# Recognition of an anti-sigma factor antagonist by a helical minibinder

The target was an anti-sigma factor antagonist, a type of protein that helps regulate bacterial transcription.

Target sequence: MDRQHIGSAQPARLRVEVRTVDGRSELLIPVGELDHHTAELLRAPLDSALDAGRSRLVVDCSGLGFCDSTGLNVLLGARLRADAAGGGVHLVAMRPAVARVFHITGAEAVFTLHDTLGTALPG

Its site comprised the helical residues S69, L72, N73, L76, R100, V101, H103, I104, T105 and A107, together with F66, C67, D68 and G106 in loops. The binder, an 83-residue miniprotein, faced this surface with its first two helices.

Starting binder: SKEKKKKKFLRRFEKFVKRQKEKGNLNSETRLVSADILIGYERYLEDPEKGASPEELLKIAKQGFPPEMYKDLVEFFKEFEEN

This is the structural model for those sequences.
């Protein structure tokens, strides 16, 4: 009698995997589209990491297909908090379409950018 | 064509933002407003019903840009729309 568990459900347009790397570093892996409708799915785990004292935030953008100003605001807010705590936000492997928004708006200047995850993770 | 006009807009808007950086007008808020303008007008060029017109974007910019930057954006759209 449980038809609603069997029906096809559309996945959220954004999923975020979170991995604690060490006592001060957190890896977040958003996959999909970061926009007005999905921003909370990334904001919440960023805030949780910062609340737990992890101020070095690594965001693997390799699966991120879209980012609007709401998504940019989430990342800028996390950067502000991370910087204040002596850390920062590292963005990894941004696709060209997303990187263009950061480049044209000048937002890339406030993040640490990496081509690969290996250069972003602590040693 | 729409693709050609979009490429022209992106090139000219990038120059606009670089000039604003040189003038000291870029901060977190003006970067966010610039992203809204970029995305909104690009969508408008593709389909006016899905994007934001220059008039709508100028209303947003009036609230979020310092006066000099807002004035420069008015001139930007005037020049871009005339060509």
């Amino acid at each position: 009698m449980d038809r609603q568990h069997i029906g096809s459900a559309q996945p959220a347009r954004l999923r975020v995997e979170v991995r604690t790397v060490d006592g001060r570093s957190e890896l977040l892996i958003p996959v999909g589209e970061l926009d007005h409708h999905t921003a909370e799915l990334l904001r919440a785990p960023l805030d949780s990491a910062l609340d737990a004292g992890r101020s070095r935030l690594v965001v693997d953008c390799s699966g991120l297909g879209f980012c609007d100003s709401t998504g940019l605001n989430v990342l800028l807010g996390a950067r502000l908090r991370a910087d204040a705590a002596g850390g920062g936000v590292h963005l990894v492997a941004m696709r060209p379409a997303v990187a263009r928004v950061f480049h044209i708006t000048g937002a890339e200047a406030v993040f640490t950018l990496h081509d690969t995850l290996g250069t972003a993770l602590p040693g | 064509s729409k693709e050609k006009k979009k490429k022209k807009f992106l090139r000219r808007f990038e120059k606009f933002v670089k000039r604003q950086k040189e003038k000291g007008n870029l901060n977190s808020e003006t970067r966010l407003v610039s992203a809204d303008i970029l995305i909104g007008y690009e969508r408008y060029l593709e389909d006016p019903e899905k994007g934001a017109s220059p008039e709508e974007l100028l209303k947003i910019a009036k609230q979020g840009f310092p006066p000099e930057m807002y004035k420069d954006l008015v001139e930007f759209f005037k020049e871009f729309e005339e060509n």

All structures and effects on binding came from computational prediction, and none was measured. Each step altered the baseline, meaning the best design up to that point. Substitutions always refer to the binder.

## 1. K7E + L32A

Introducing K7E + L32A decreased the predicted affinity. On helix 2, L32 had rested against the target's S69, L72 and N73, which alanine only grazed. Binder D36 gained packing against target S69, while position 7 on helix 1 made no lasting contact with either side chain. The shortened residue 32 was the likelier cause, although it was not changed alone.

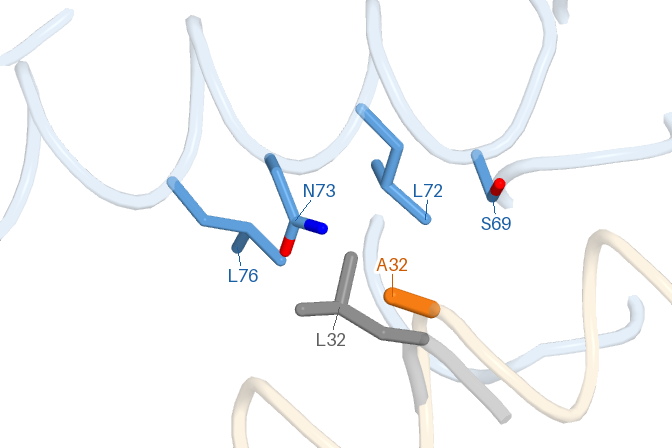
L32A beside target S69, L72, N73 and L76, with the old side chain gray, the new one orange and target residues blue. Throughout, dashed lines are the polar contacts of just the one model drawn; the text follows the consensus of the predictions, so the two can differ.

## 2. L32K + I39F

Benchmarked against the starting baseline, L32K + I39F ranked lower for predicted binding. Lysine kept contact with the target's S69 and N73 but lost the hydrophobic L72. Further along helix 2, isoleucine had met target D68, and phenylalanine also reached F66 and V101. This broader contact did not yield a net gain, possibly because leucine's fit against L72 mattered more.

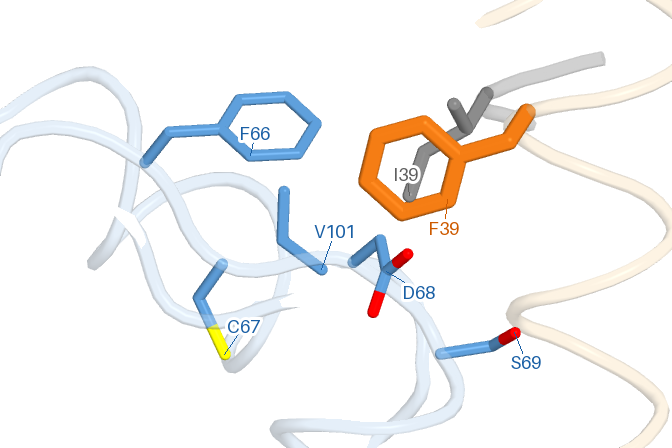
I39F with target F66, C67, D68, S69 and V101.

## 3. L38Y + P54A

Binding with L38Y + P54A was predicted to worsen. Tyrosine on helix 2 preserved leucine's packing against the target's V101 and I104 and added R100. Position 54, on helix 3, had no steady target contact before or after. The contacts did not explain the decline.

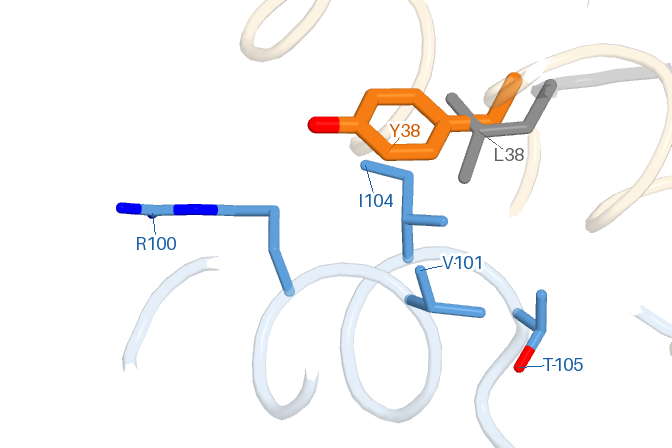
L38Y with target R100, V101, I104 and T105.

## 4. A35Y + I39K

Once A35Y + I39K was introduced, the design became a far weaker binder in the prediction. A35 had lain against target S69 and I39 against D68, but the variant could not be placed reliably. Lysine might in principle pair with D68, whereas tyrosine may have been too large for alanine's place on helix 2.

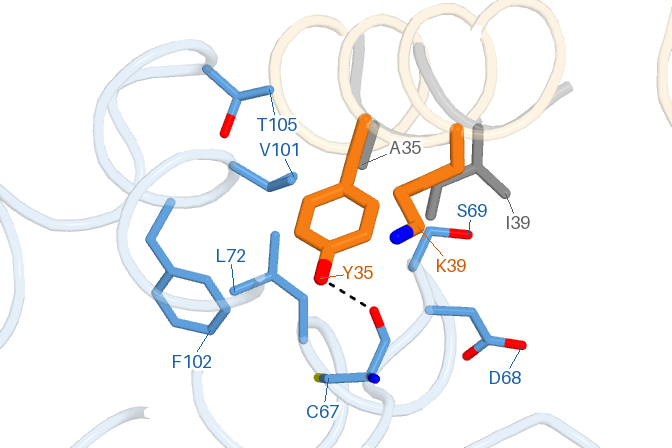
A35Y + I39K near target D68, S69, L72, V101 and T105.

## 5. L10F + E22K + R31T

Per the model, L10F + E22K + R31T greatly enhanced recognition of the target. On helix 1, F10 covered the target's R100 and I104 as leucine had, and position 22 remained without stable contact. On helix 2, T31 still touched target A107 but gave up arginine's hydrogen bond to the G106 backbone.

That bond was evidently dispensable in this combination. An aromatic ring may fit better against arginine and isoleucine, but the contacts did not reveal the source of the gain. All three substitutions entered the baseline.

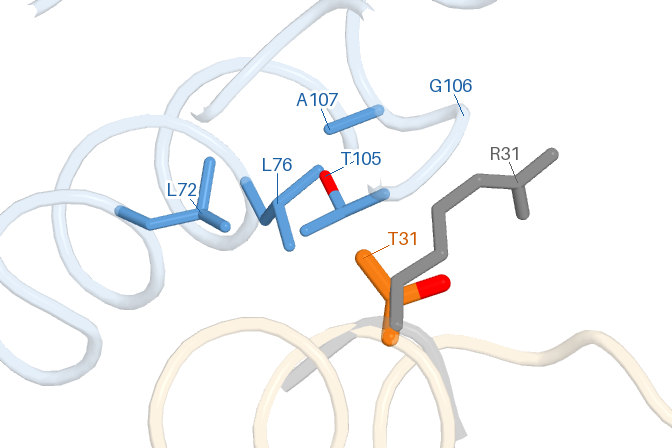
R31T with target L72, L76, T105, G106 and A107.

## 6. L26A + L32Q + L38M

Against the target, L26A + L32Q + L38M made for a much worse predicted binder. In the new baseline, the loop residue L26 brushed target T105, L32 met S69, L72, N73 and now L76, and L38 lay on V101 and I104. No dependable complex emerged for the variant. Exchanging branched leucines for smaller, more polar or more flexible residues plausibly loosened the hydrophobic packing.

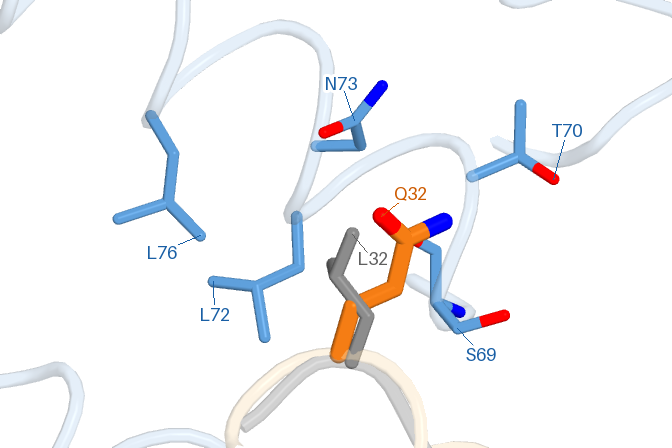
L32Q with target S69, L72, N73 and L76.

## 7. E14L + L26F

Introducing E14L + L26F sharply decreased the predicted affinity and left the binding geometry uncertain. E14, on helix 1, had hydrogen-bonded to the target's H103 while leaning on I104. A leucine side chain cannot form that bond, although the larger ring in the loop near target T105 could also have contributed.

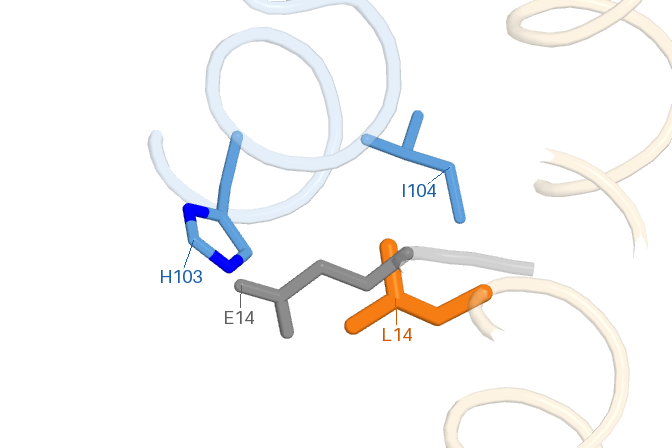
E14L with target H103 and I104.

## 8. F13W + E14T + L32S

Compared with the baseline, F13W + E14T + L32S ranked far lower for predicted binding. F13 and E14 had both contacted target I104 from helix 1, and the variant had no well-defined placement. Threonine was perhaps too short to reach target H103, and serine offered little hydrophobic surface to L72 and L76. The effect of tryptophan's bulk could not be separated from these changes.

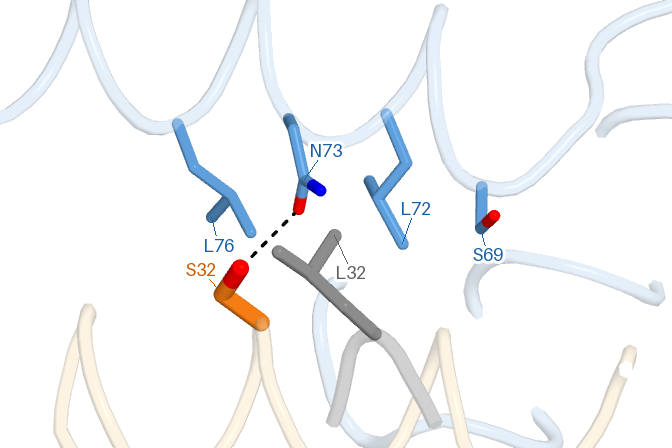
L32S with target S69, L72, N73 and L76.

## 9. F13M + S34N

Binding with F13M + S34N worsened greatly in the model. Methionine retained contact with target I104. On helix 2, asparagine kept serine's packing against target T105 and added a hydrogen bond to its backbone.

Elsewhere, however, binder E14 lost its packing on target I104, as did L32 on S69 and I39 on V101, a contact present in this baseline. The pattern suggested a shift across the interface that the new bond could not offset.

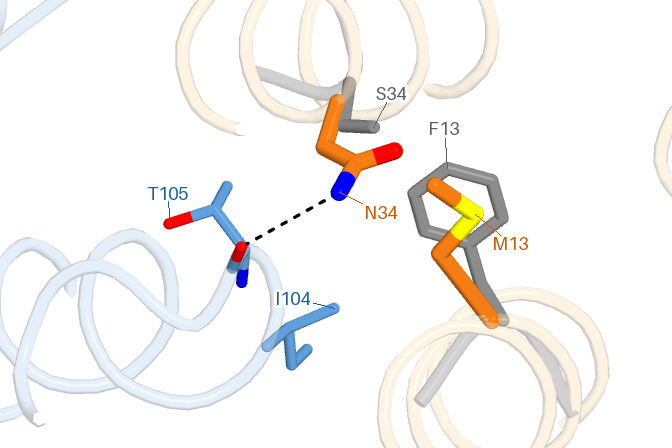
F13M + S34N with target I104 and T105.

## 10. K7E + A35V

Once K7E + A35V was introduced, the design became a tighter binder in the prediction. Where K7 had no steady partner, E7 formed a salt bridge with the target's R100. Where A35 had met only target S69, valine also reached D68, V101 and T105. Binder F13 lost contact with target I104, and I39 with V101.

Valine appeared to fill spare room with little added bulk. The salt bridge depended on context, since K7E had not produced it in step 1. Neither substitution could be credited alone, and both joined the baseline.

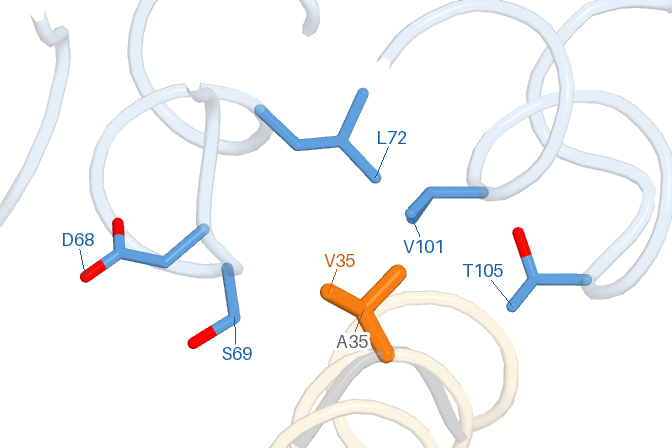
A35V with target D68, S69, L72, V101 and T105.

## 11. E14P + L32F + V35K

According to the model, E14P + L32F + V35K severely impaired recognition, and no trustworthy pose was found. Proline removed the group that bonded to target H103 and may have distorted helix 1. Phenylalanine changed the shape presented to target L72 and L76, while lysine put a charge where valine had packed against V101 and T105.

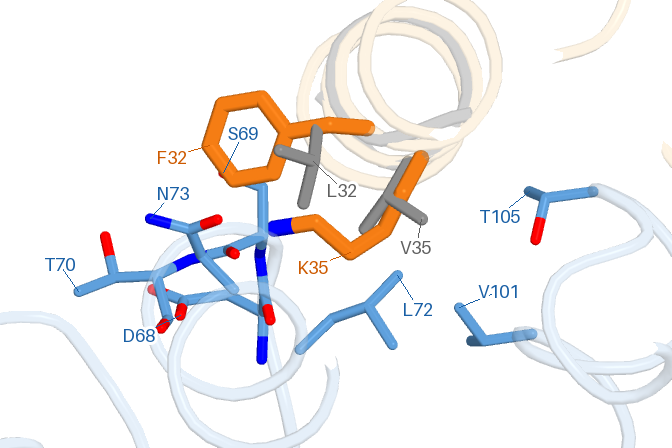
L32F + V35K, laid onto the earlier design's pose, with target D68, S69, L72, N73, V101 and T105.

## 12. L32A + F77L

Against the target, L32A + F77L made for a worse predicted binder. Alanine only skimmed the target's S69, L72 and N73 and lost leucine's contact with L76. Position 77, on helix 4, stayed out of steady contact. The echo of step 1 strengthened the case for leucine at 32, although F77L might have affected the fold.

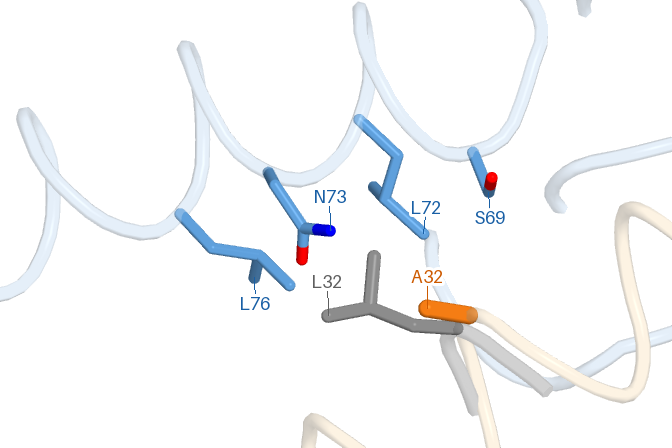
L32A with target S69, L72, N73 and L76.

## 13. F10Y + E14R + D36F

Introducing F10Y + E14R + D36F greatly reduced the predicted affinity, leaving the new contacts unresolved. Tyrosine added a hydroxyl to the ring that had covered target R100 and I104. Arginine reversed the charge facing target H103, and phenylalanine could not reproduce aspartate's hydrogen bond from helix 2 to S69. Disruption of both polar contacts was a plausible explanation.

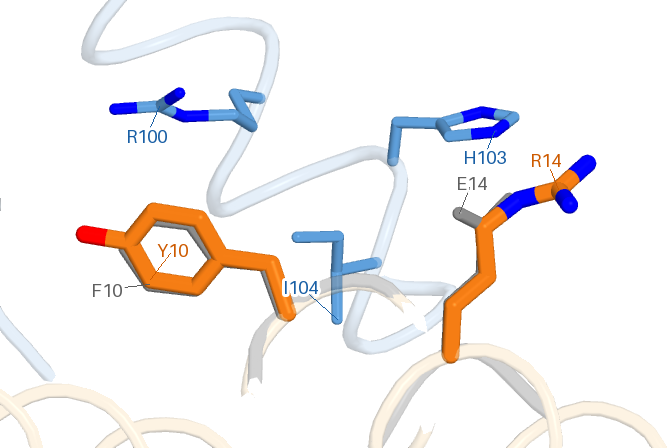
F10Y + E14R, laid onto the earlier design's pose, with target R100, H103 and I104.

## 14. E14R + V17E

Set against the baseline, E14R + V17E ranked far lower for predicted binding, with no reliable orientation on the target. Arginine again displaced the partner of target H103. One turn along helix 1, V17 had packed against target T105, where a carboxylate might be costly to shield from water.

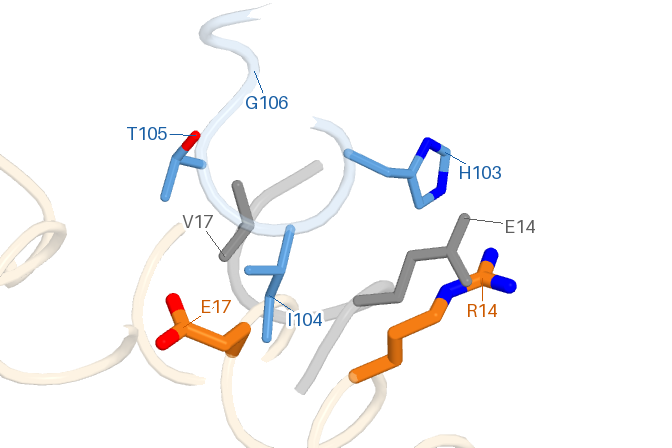
E14R + V17E with target H103, I104, T105 and G106.

## 15. E7R + D36P

Binding with E7R + D36P was predicted to worsen greatly, and the arrangement of the complex was uncertain. Arginine replaced the salt-bridge partner of target R100 with a like charge. Proline removed the carboxylate that bonded to target S69 and, lacking a backbone NH, could have disrupted helix 2.

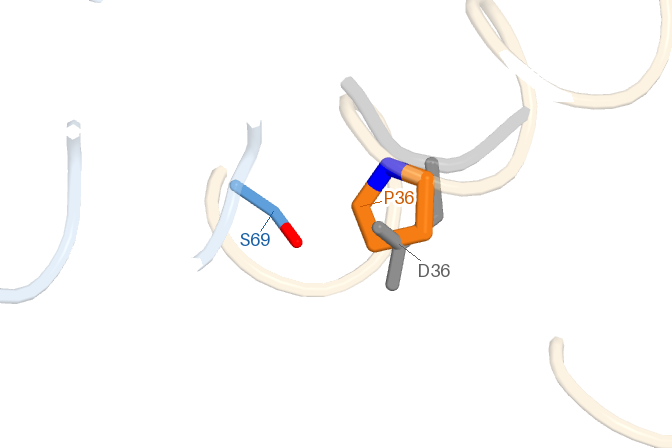
D36P, laid onto the earlier design's pose, with target S69.

## 16. S28V + V35R + L38W

Once S28V + V35R + L38W was introduced, the design became a far weaker predicted binder that could not be positioned with confidence. S28 had only brushed target L76, whereas V35 and L38 had both packed against V101. All three helix 2 side chains grew, and crowding at 35 and 38 was a reasonable inference.

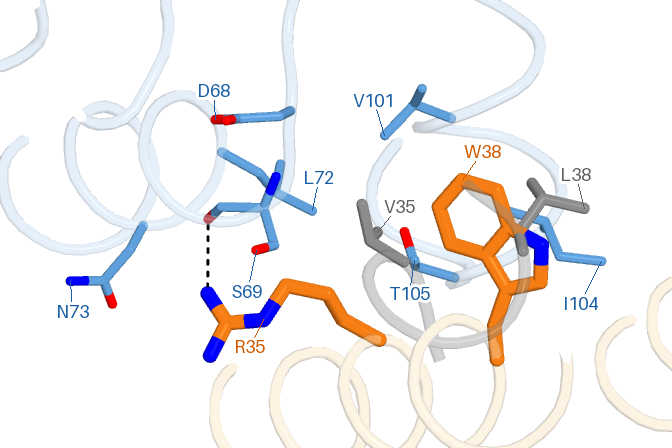
V35R + L38W near target D68, S69, V101, I104 and T105.

## What the target favored

The best design was that of step 10, carrying K7E + L10F + E22K + R31T + A35V. Its predicted binding was far better than that of the starting design, and its interface was modelled with confidence.

Final binder: SKEKKKEKFFRRFEKFVKRQKKKGNLNSETTLVSVDILIGYERYLEDPEKGASPEELLKIAKQGFPPEMYKDLVEFFKEFEEN

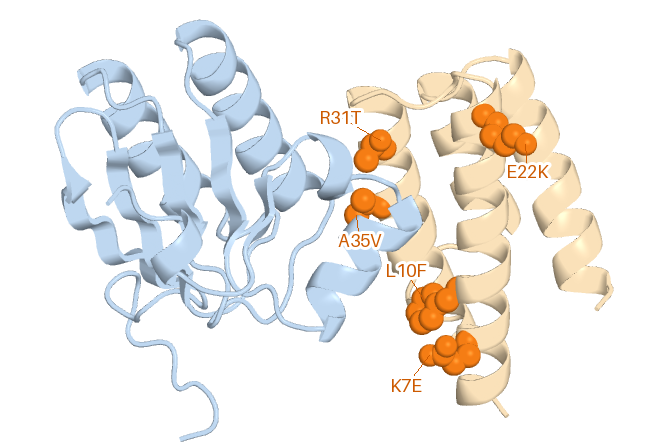
The final complex, with the target pale blue, the binder pale orange and side chains that differ from the start as orange spheres.

The predictions favored well-fitted hydrophobic side chains on helix 2: leucine at 32 against the target's L72 and L76, a compact valine at 35 against S69, V101 and T105, and leucine at 38 against V101 and I104. Binder T31 and S34 met target A107 and T105 respectively, while I39 and R43 reached F66. On helix 1, the preferred design placed an aromatic ring at 10 over target R100 and I104, and a valine at 17 against T105.

Acidic residues supplied the favored polar contacts, pairing binder E7 with target R100, E14 with H103 and D36 with S69. The predictions argued against replacing L32, L38, E14 or D36, against bulky or long charged residues at 35, and against proline within the contact helices. Because substitutions were always made in groups, these preferences remained inferences, best supported where a pattern recurred, as at positions 14, 32 and 35.